Biochemist: A methionine sits on a loop at the edge of this site, beside helices bearing leucines and lysines. The target is a bacterial thioredoxin-like fold domain-containing protein, and the binder is a 75-residue minibinder.

Target sequence: MIIEIVGTPSPKTLLLEKTVEKALKKLKLECRIIKVNDAKIIKEYGIITLPALVIDDHIIFTGRIPMQKELLDILSGRKTAVHGWCCGGHDHDEEDDECCGGGCCK

Starting binder: SFPPKEYIEDVKDFFEKKGKDDPDTLEVLIEVIEDIQEMVKEEKDLSDDERKDSLKQLDELKDEVEKRYKEVLNN

Co-folded model of the target and the binder:
Amino acid sequence: MIIEIVGTPSPKTLLLEKTVEKALKKLKLECRIIKVNDAKIIKEYGIITLPALVIDDHIIFTGRIPMQKELLDILSGRKTAVHGWCCGGHDHDEEDDECCGGGCCK
Amino acid sequence: SFPPKEYIEDVKDFFEKKGKDDPDTLEVLIEVIEDIQEMVKEEKDLSDDERKDSLKQLDELKDEVEKRYKEVLNN
């Protein structure tokens, strides 16, 4: 499993990095963490809102830093399932657009 | 360049909005504050006064986060 932390150097990117590292330590997972902080490379990902978390080439979320509980659920309970990491379609089961913030759901 | 005031403000905001009741988030914040302190110590473009002021604010913020962490653990 390869985890990518996508974002320019910023306070929010640092927070995301540390939040992910803590979740991996709790689950005792050995994952390769790659920091993607070059603006040209970030543009090639097509990610509009930063920072973003990408796992095995799937965008999990953009533009936010998740709570530990959410990361633990993503990493432990769904290790083989990539559905729900990024909405390929959209479903307006909520009145706001918080599902993906930046490009998966509207 | 490295803007320490912006980093301090974003950490304060995250602490207030997300961190006050979650011990795991509070631990992350302590580590982030320590990393920012090292960045301030190593930043060559800061004046001595700016560096001292930023480190003082980071120490105060770290103490506040650690105090909240102990409170959360005791509940």
């Amino acid at each position: 499993m390869i985890i990518e932390i996508v974002g320019t150097p910023s306070p929010k990117t640092l927070l995301l990095e540390k939040t992910v590292e803590k979740a991996l330590k709790k689950l005792k997972l050995e994952c390769r963490i790659i920091k993607v902080n070059d603006a040209k490379i970030i543009k090639e990902y097509g990610i509009i809102t930063l920072p973003a978390l990408v796992i095995d080439d799937h965008i999990i979320f953009t533009g936010r830093i998740p709570m530990q509980k959410e990361l633990l659920d993503i990493l432990s309970g769904r290790k083989t399932a990539v559905h729900g990491w990024c909405c390929g379609g959209h479903d307006h089961d909520e009145e706001d657009d918080e599902c993906c913030g930046g490009g998966c759901c509207k | 360049s490295f803007p320490p005031k912006e980093y301090i403000e974003d950490v304060k905001d995250f602490f207030e909005k997300k961190g006050k009741d979650d011990p795991d988030t509070l631990e992350v914040l302590i580590e982030v504050i320590e990393d920012i302190q090292e960045m301030v110590k190593e930043e060559k473009d800061l004046s001595d006064d700016e560096r001292k002021d930023s480190l003082k604010q980071l120490d105060e913020l770290k103490d506040e986060v650690e105090k909240r962490y102990k409170e959360v653990l005791n509940n």

How are substitutions judged?

Structural biologist: Every structure and effect here is computed by modelling the interface, and none is measured. Each trial is compared with the parent sequence, the best design so far.

Biochemist: What does V32W do in the binder's second helix?

Structural biologist: It is predicted to be severely damaging. Val32 rests against the target's Leu14, Leu15 and Lys18, whereas with tryptophan the binder cannot be placed reliably. The indole is probably too large for this space.

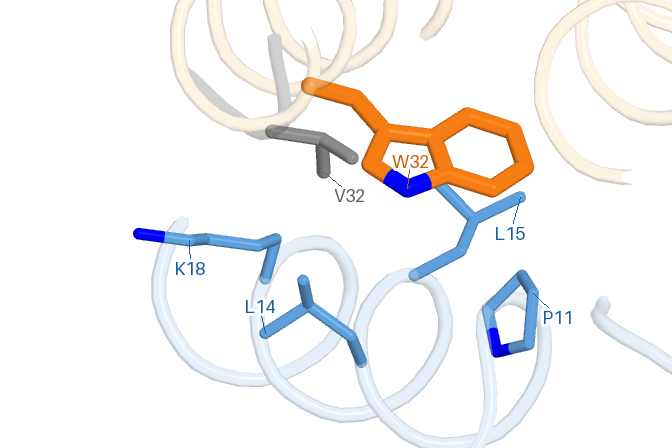
V32W near the target's Pro11, Leu14, Leu15 and Lys18, with the old side chain gray, the new one orange and target residues blue. The close-ups each come from a single predicted structure, whose polar contacts are dashed; the description keeps to bonds found in a majority of the models.

Biochemist: And L29W, in the same helix?

Structural biologist: It is predicted to destabilize the complex. Tryptophan packs against the target's Leu15, which leucine only grazes. However, binder Asp10 loses its salt bridge to target Lys12, and binder Lys18 leaves target Met67, suggesting that the added bulk displaces the first helix.

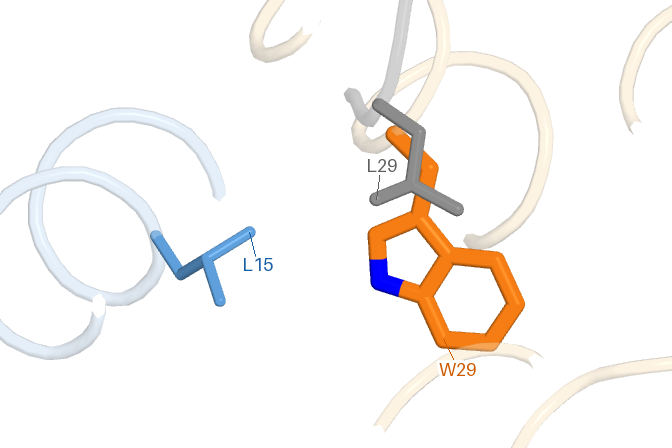
L29W beside the target's Leu15.

Biochemist: What about K18R, in the binder's first helix?

Structural biologist: This substitution is predicted to be advantageous. Arginine keeps lysine's packing on target Met67 and adds hydrogen bonds to the backbone of Ile65 and Pro66. Its broad guanidinium group is well suited to a loop's exposed carbonyls. Arg18 enters the parent sequence.

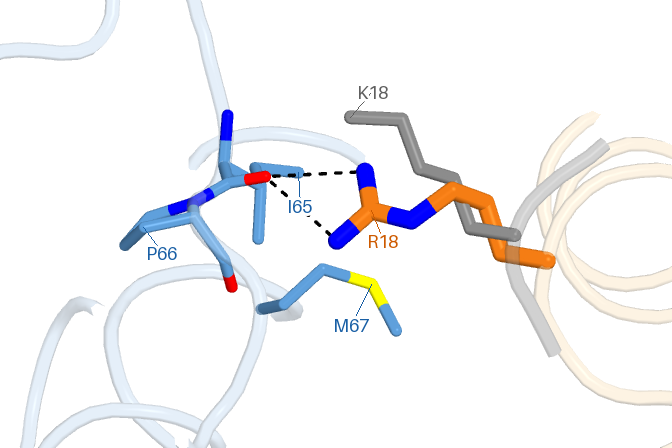
K18R with the target's Ile65, Pro66 and Met67.

Biochemist: How do D10W and F14M fare together in that helix?

Structural biologist: The pair is predicted to be damaging. Trp10 spreads over the target's Pro11, Lys12, Leu15 and Ile65, and binder Tyr7 reaches Leu14, but aspartate's salt bridge to Lys12 disappears. Met14 keeps phenylalanine's contact with Leu15 while losing Ile65. Either substitution could be responsible.

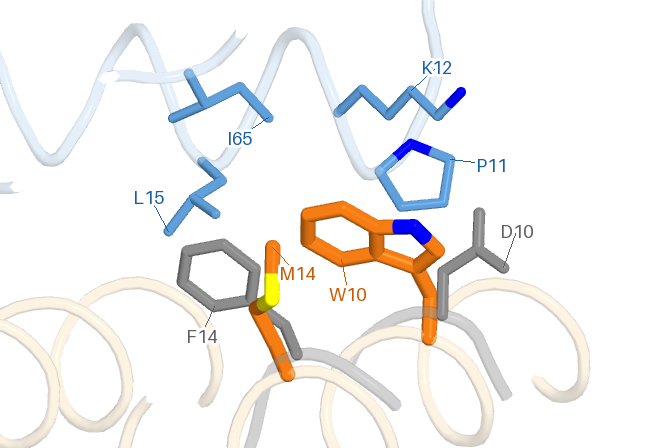
D10W and F14M with the target's Pro11, Lys12, Leu15 and Ile65.

Biochemist: What happens with T25Q, early in the second helix?

Structural biologist: The prediction is that it destabilizes the complex. Threonine brushes target Met67, and glutamine brushes Thr19 instead. Binder Arg18 also loses its hydrogen bond to target Pro66, so the longer side chain may disturb its surroundings.

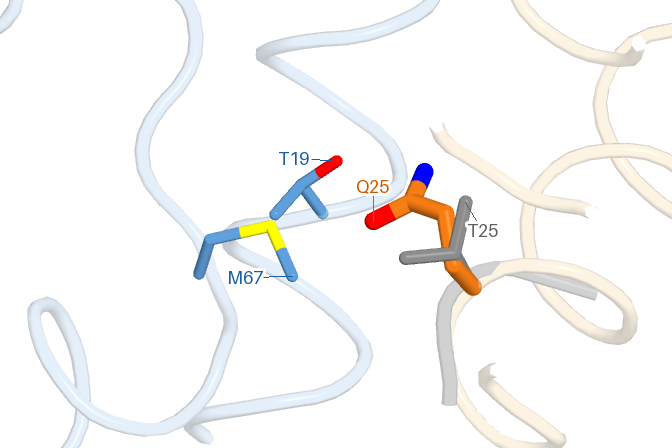
T25Q with the target's Thr19 and Met67.

Biochemist: And D10E, in the first helix?

Structural biologist: It is predicted to stabilize the complex. Glutamate retains the packing on target Pro11 and the salt bridge to Lys12, and now lies against that lysine too. Binder Tyr7 gains contact with target Leu14. The extra methylene plausibly adds packing without sacrificing charge. Glu10 is carried forward.

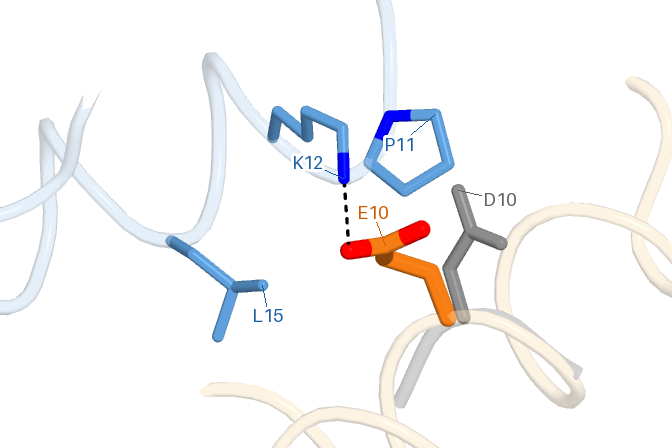
D10E with the target's Pro11, Lys12 and Leu15.

Biochemist: What does T25Q do with Glu10 in place?

Structural biologist: Again it is predicted to be damaging. This time glutamine packs on target Met67, which threonine hardly reaches, so the contacts do not explain the result.

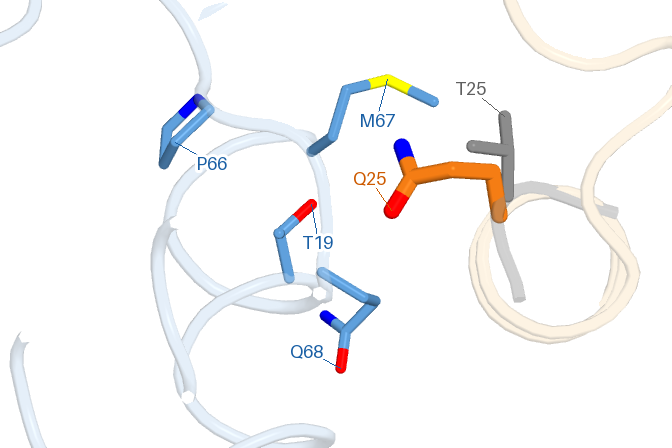
T25Q with the target's Thr19, Pro66, Met67 and Gln68.

Biochemist: How about D35Y, further along the second helix?

Structural biologist: It is predicted to be tolerated, with little net change. Aspartate's salt bridge to target Lys18 gives way to tyrosine packing on that lysine and Leu14, apparently an even trade. The parent sequence keeps Asp35.

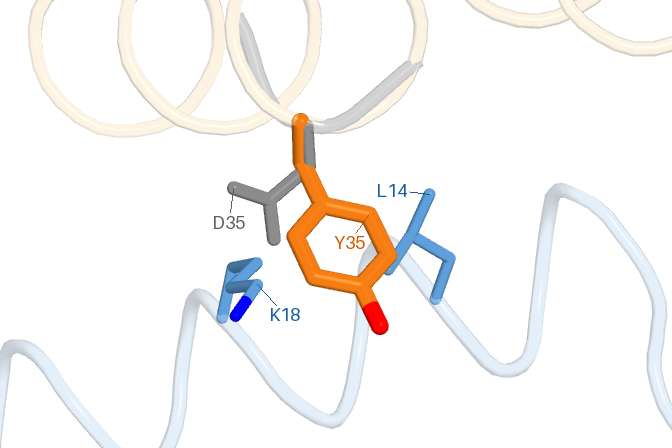
D35Y with the target's Leu14 and Lys18.

Biochemist: Back in the first helix, what does R18L do?

Structural biologist: Leucine is predicted to destabilize the complex. It still touches target Met67, but a hydrocarbon side chain cannot make arginine's hydrogen bonds to Ile65 and Pro66. Packing alone seems a poor replacement.

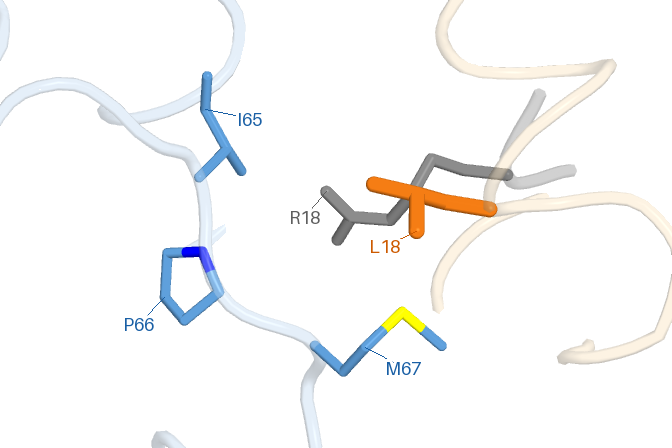
R18L with the target's Ile65, Pro66 and Met67.

Biochemist: And V32F, in the second helix?

Structural biologist: A damaging effect is predicted. Phenylalanine keeps valine's contacts with target Leu14 and Leu15 but loses Lys18. Binder Val28 gains target Gln68 and binder Glu31 pairs with Lys22, while binder Tyr7 loses a hydrogen bond to the backbone of target Ser10. As with tryptophan, the ring may not fit, here shifting the binder.

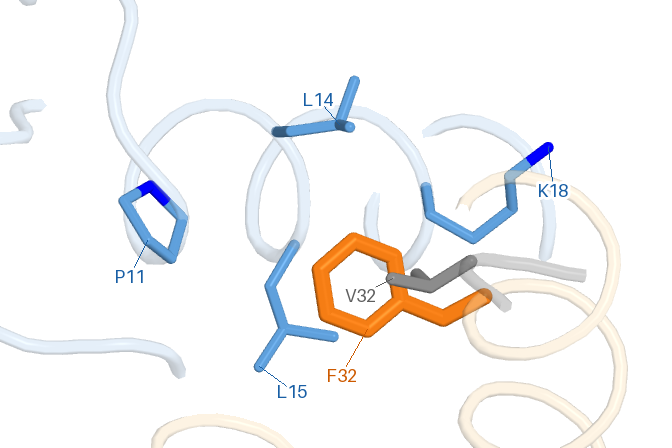
V32F with the target's Pro11, Leu14, Leu15 and Lys18.

Biochemist: What about R18K, restoring the starting residue?

Structural biologist: The reversal is predicted to be damaging. Lysine packs on target Met67 and, in this model, bonds to the backbone of Ile65, but misses Pro66. Positive charge alone evidently does not reproduce arginine's reach across the loop.

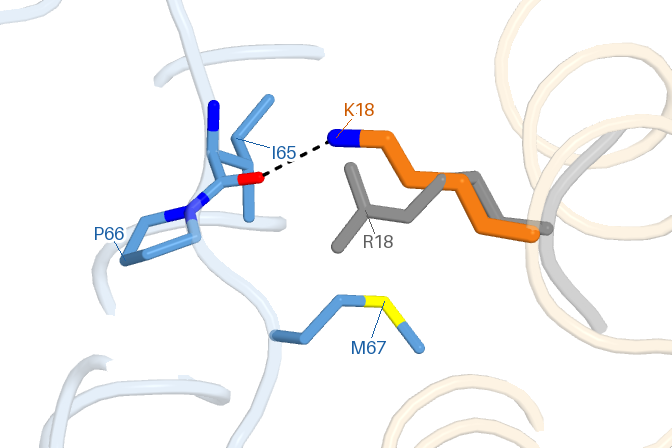
R18K with the target's Ile65, Pro66 and Met67.

Biochemist: And R18E at the same position?

Structural biologist: Glutamate is predicted to destabilize the complex. Contact with target Met67 survives, and binder Asp24 picks up packing on target Lys26, but the backbone hydrogen bonds vanish. A carboxylate has no hydrogen to donate to those carbonyls.

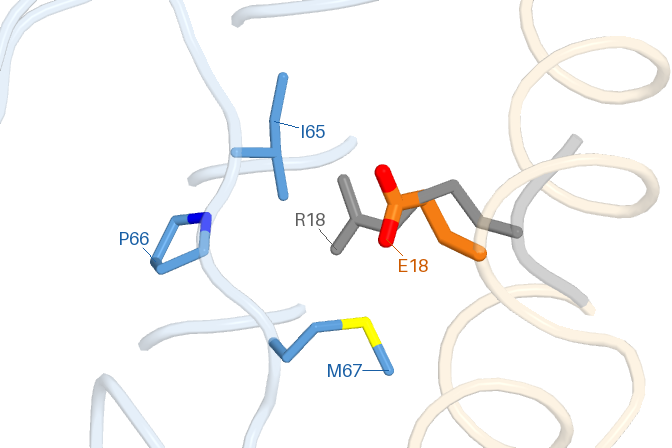
R18E with the target's Ile65, Pro66 and Met67.

Biochemist: What comes of F2P, in the binder's opening loop, together with V32A?

Structural biologist: Together they are predicted to be advantageous. Phe2 has no consistent partner, whereas Pro2 rests on target Pro9. Ala32 keeps only Leu14 from valine's contacts, and binder Asp35 now packs on that leucine too. A smaller side chain may let the helix settle closer, but the substitutions' separate contributions are unknown. Both join the parent sequence.

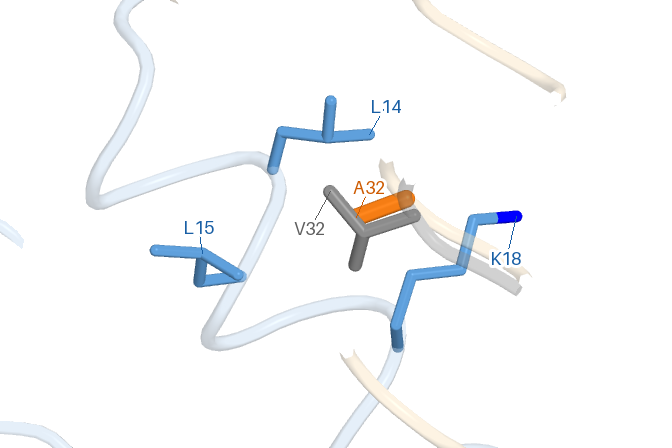
V32A with the target's Leu14, Leu15 and Lys18.

Biochemist: How does F14Y fare in the first helix?

Structural biologist: Tyrosine is predicted to be tolerated, with essentially no change. Either ring packs on the target's Leu15 and Ile65, and the hydroxyl appears to add nothing. Phe14 stays.

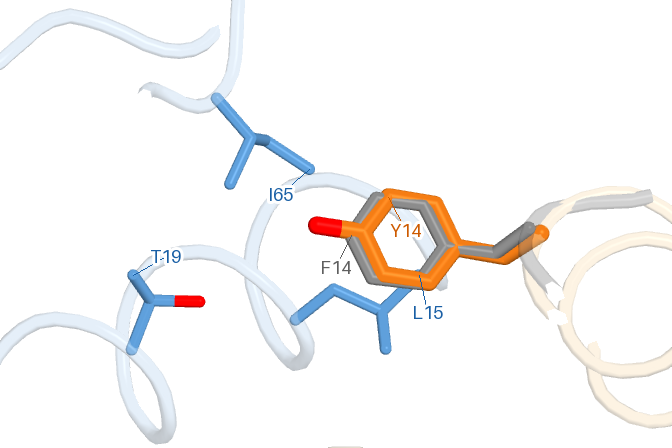
F14Y with the target's Leu15, Thr19 and Ile65.

Biochemist: And E34K, in the second helix?

Structural biologist: The charge reversal is predicted to be neutral. Neither side chain makes lasting contact with the target. Binder Glu31 is no longer close to the like-charged target Glu21, but that brings no evident benefit, and Glu34 remains.

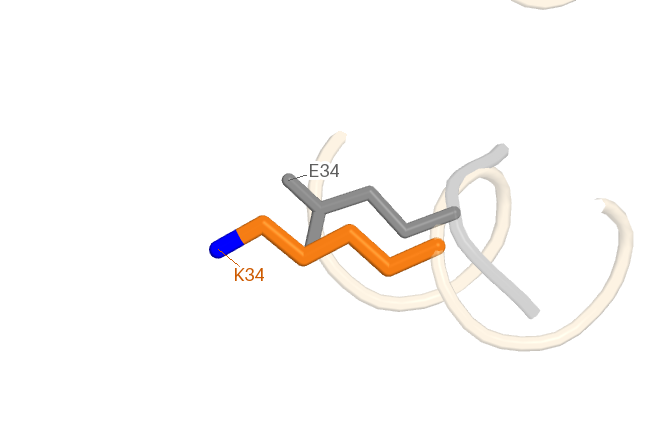
E34K, with no target residue close enough to be drawn.

Biochemist: What about Y7I in the first helix with M39F in the second?

Structural biologist: This combination is predicted to destabilize the complex greatly. Tyr7 covers the target's Ser10, Pro11 and Leu14, while isoleucine reaches only Pro11. Phe39 loses methionine's faint contact with Leu14, and binder Pro2 comes away from target Pro9. Losing the tyrosine ring is a plausible cause, though M39F may contribute.

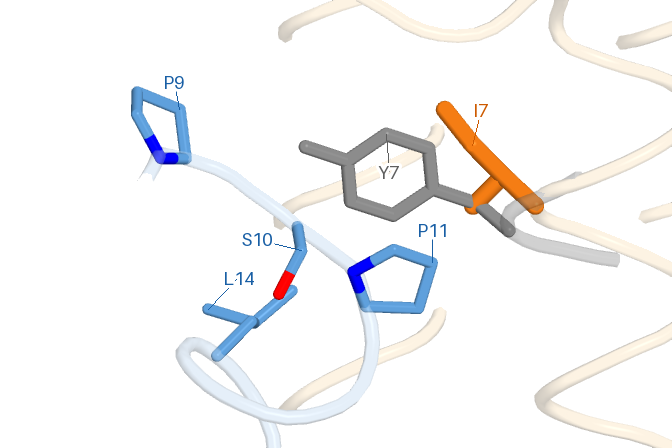
Y7I with the target's Pro9, Ser10, Pro11 and Leu14.

Biochemist: Which design is best overall?

Structural biologist: The one carrying F2P, D10E, K18R and V32A. It is predicted to be far better than the starting binder, with a confidently modelled interface.

Final binder: SPPPKEYIEEVKDFFEKRGKDDPDTLEVLIEAIEDIQEMVKEEKDLSDDERKDSLKQLDELKDEVEKRYKEVLNN

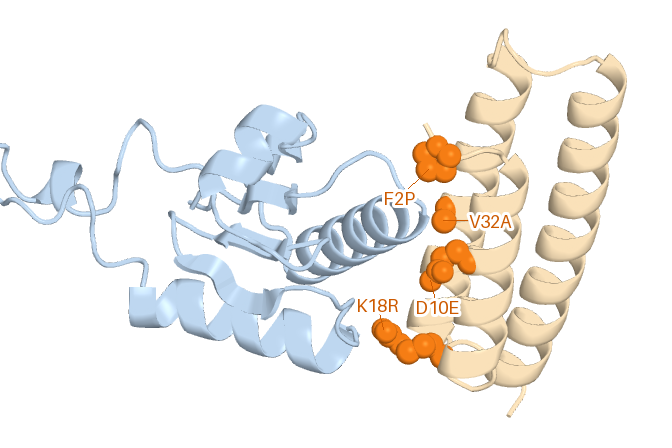
The final complex, with the target pale blue, the binder pale orange and side chains that differ from the start as orange spheres.

Biochemist: So what does this target want from a binder?

Structural biologist: The predictions favor a nonpolar center with polar contacts around it. On the binder's first helix, they prefer arginine at 18, bonding to the backbone of target Ile65 and Pro66, and glutamate at 10, pairing with target Lys12. Either phenylalanine or tyrosine at 14 covers target Leu15 and Ile65. Tyr7 and Pro2 lie along the target's stretch from Pro9 to Pro11, though neither is assessed alone.

On the second helix, the predictions favor a small residue at 32, facing target Leu14, while position 35 accepts aspartate or tyrosine against target Lys18. Binder Val28 and Ile36 add packing, and Asp24 and Glu27 form salt bridges with target lysines, but no trial varies them.

The models argue against aromatic bulk at binder position 32, tryptophan at 29, glutamine at 25, and replacing Arg18 with lysine, leucine or glutamate. They also disfavor the pairs D10W with F14M and Y7I with M39F. Throughout, they favor added packing only where the surrounding contacts largely survive.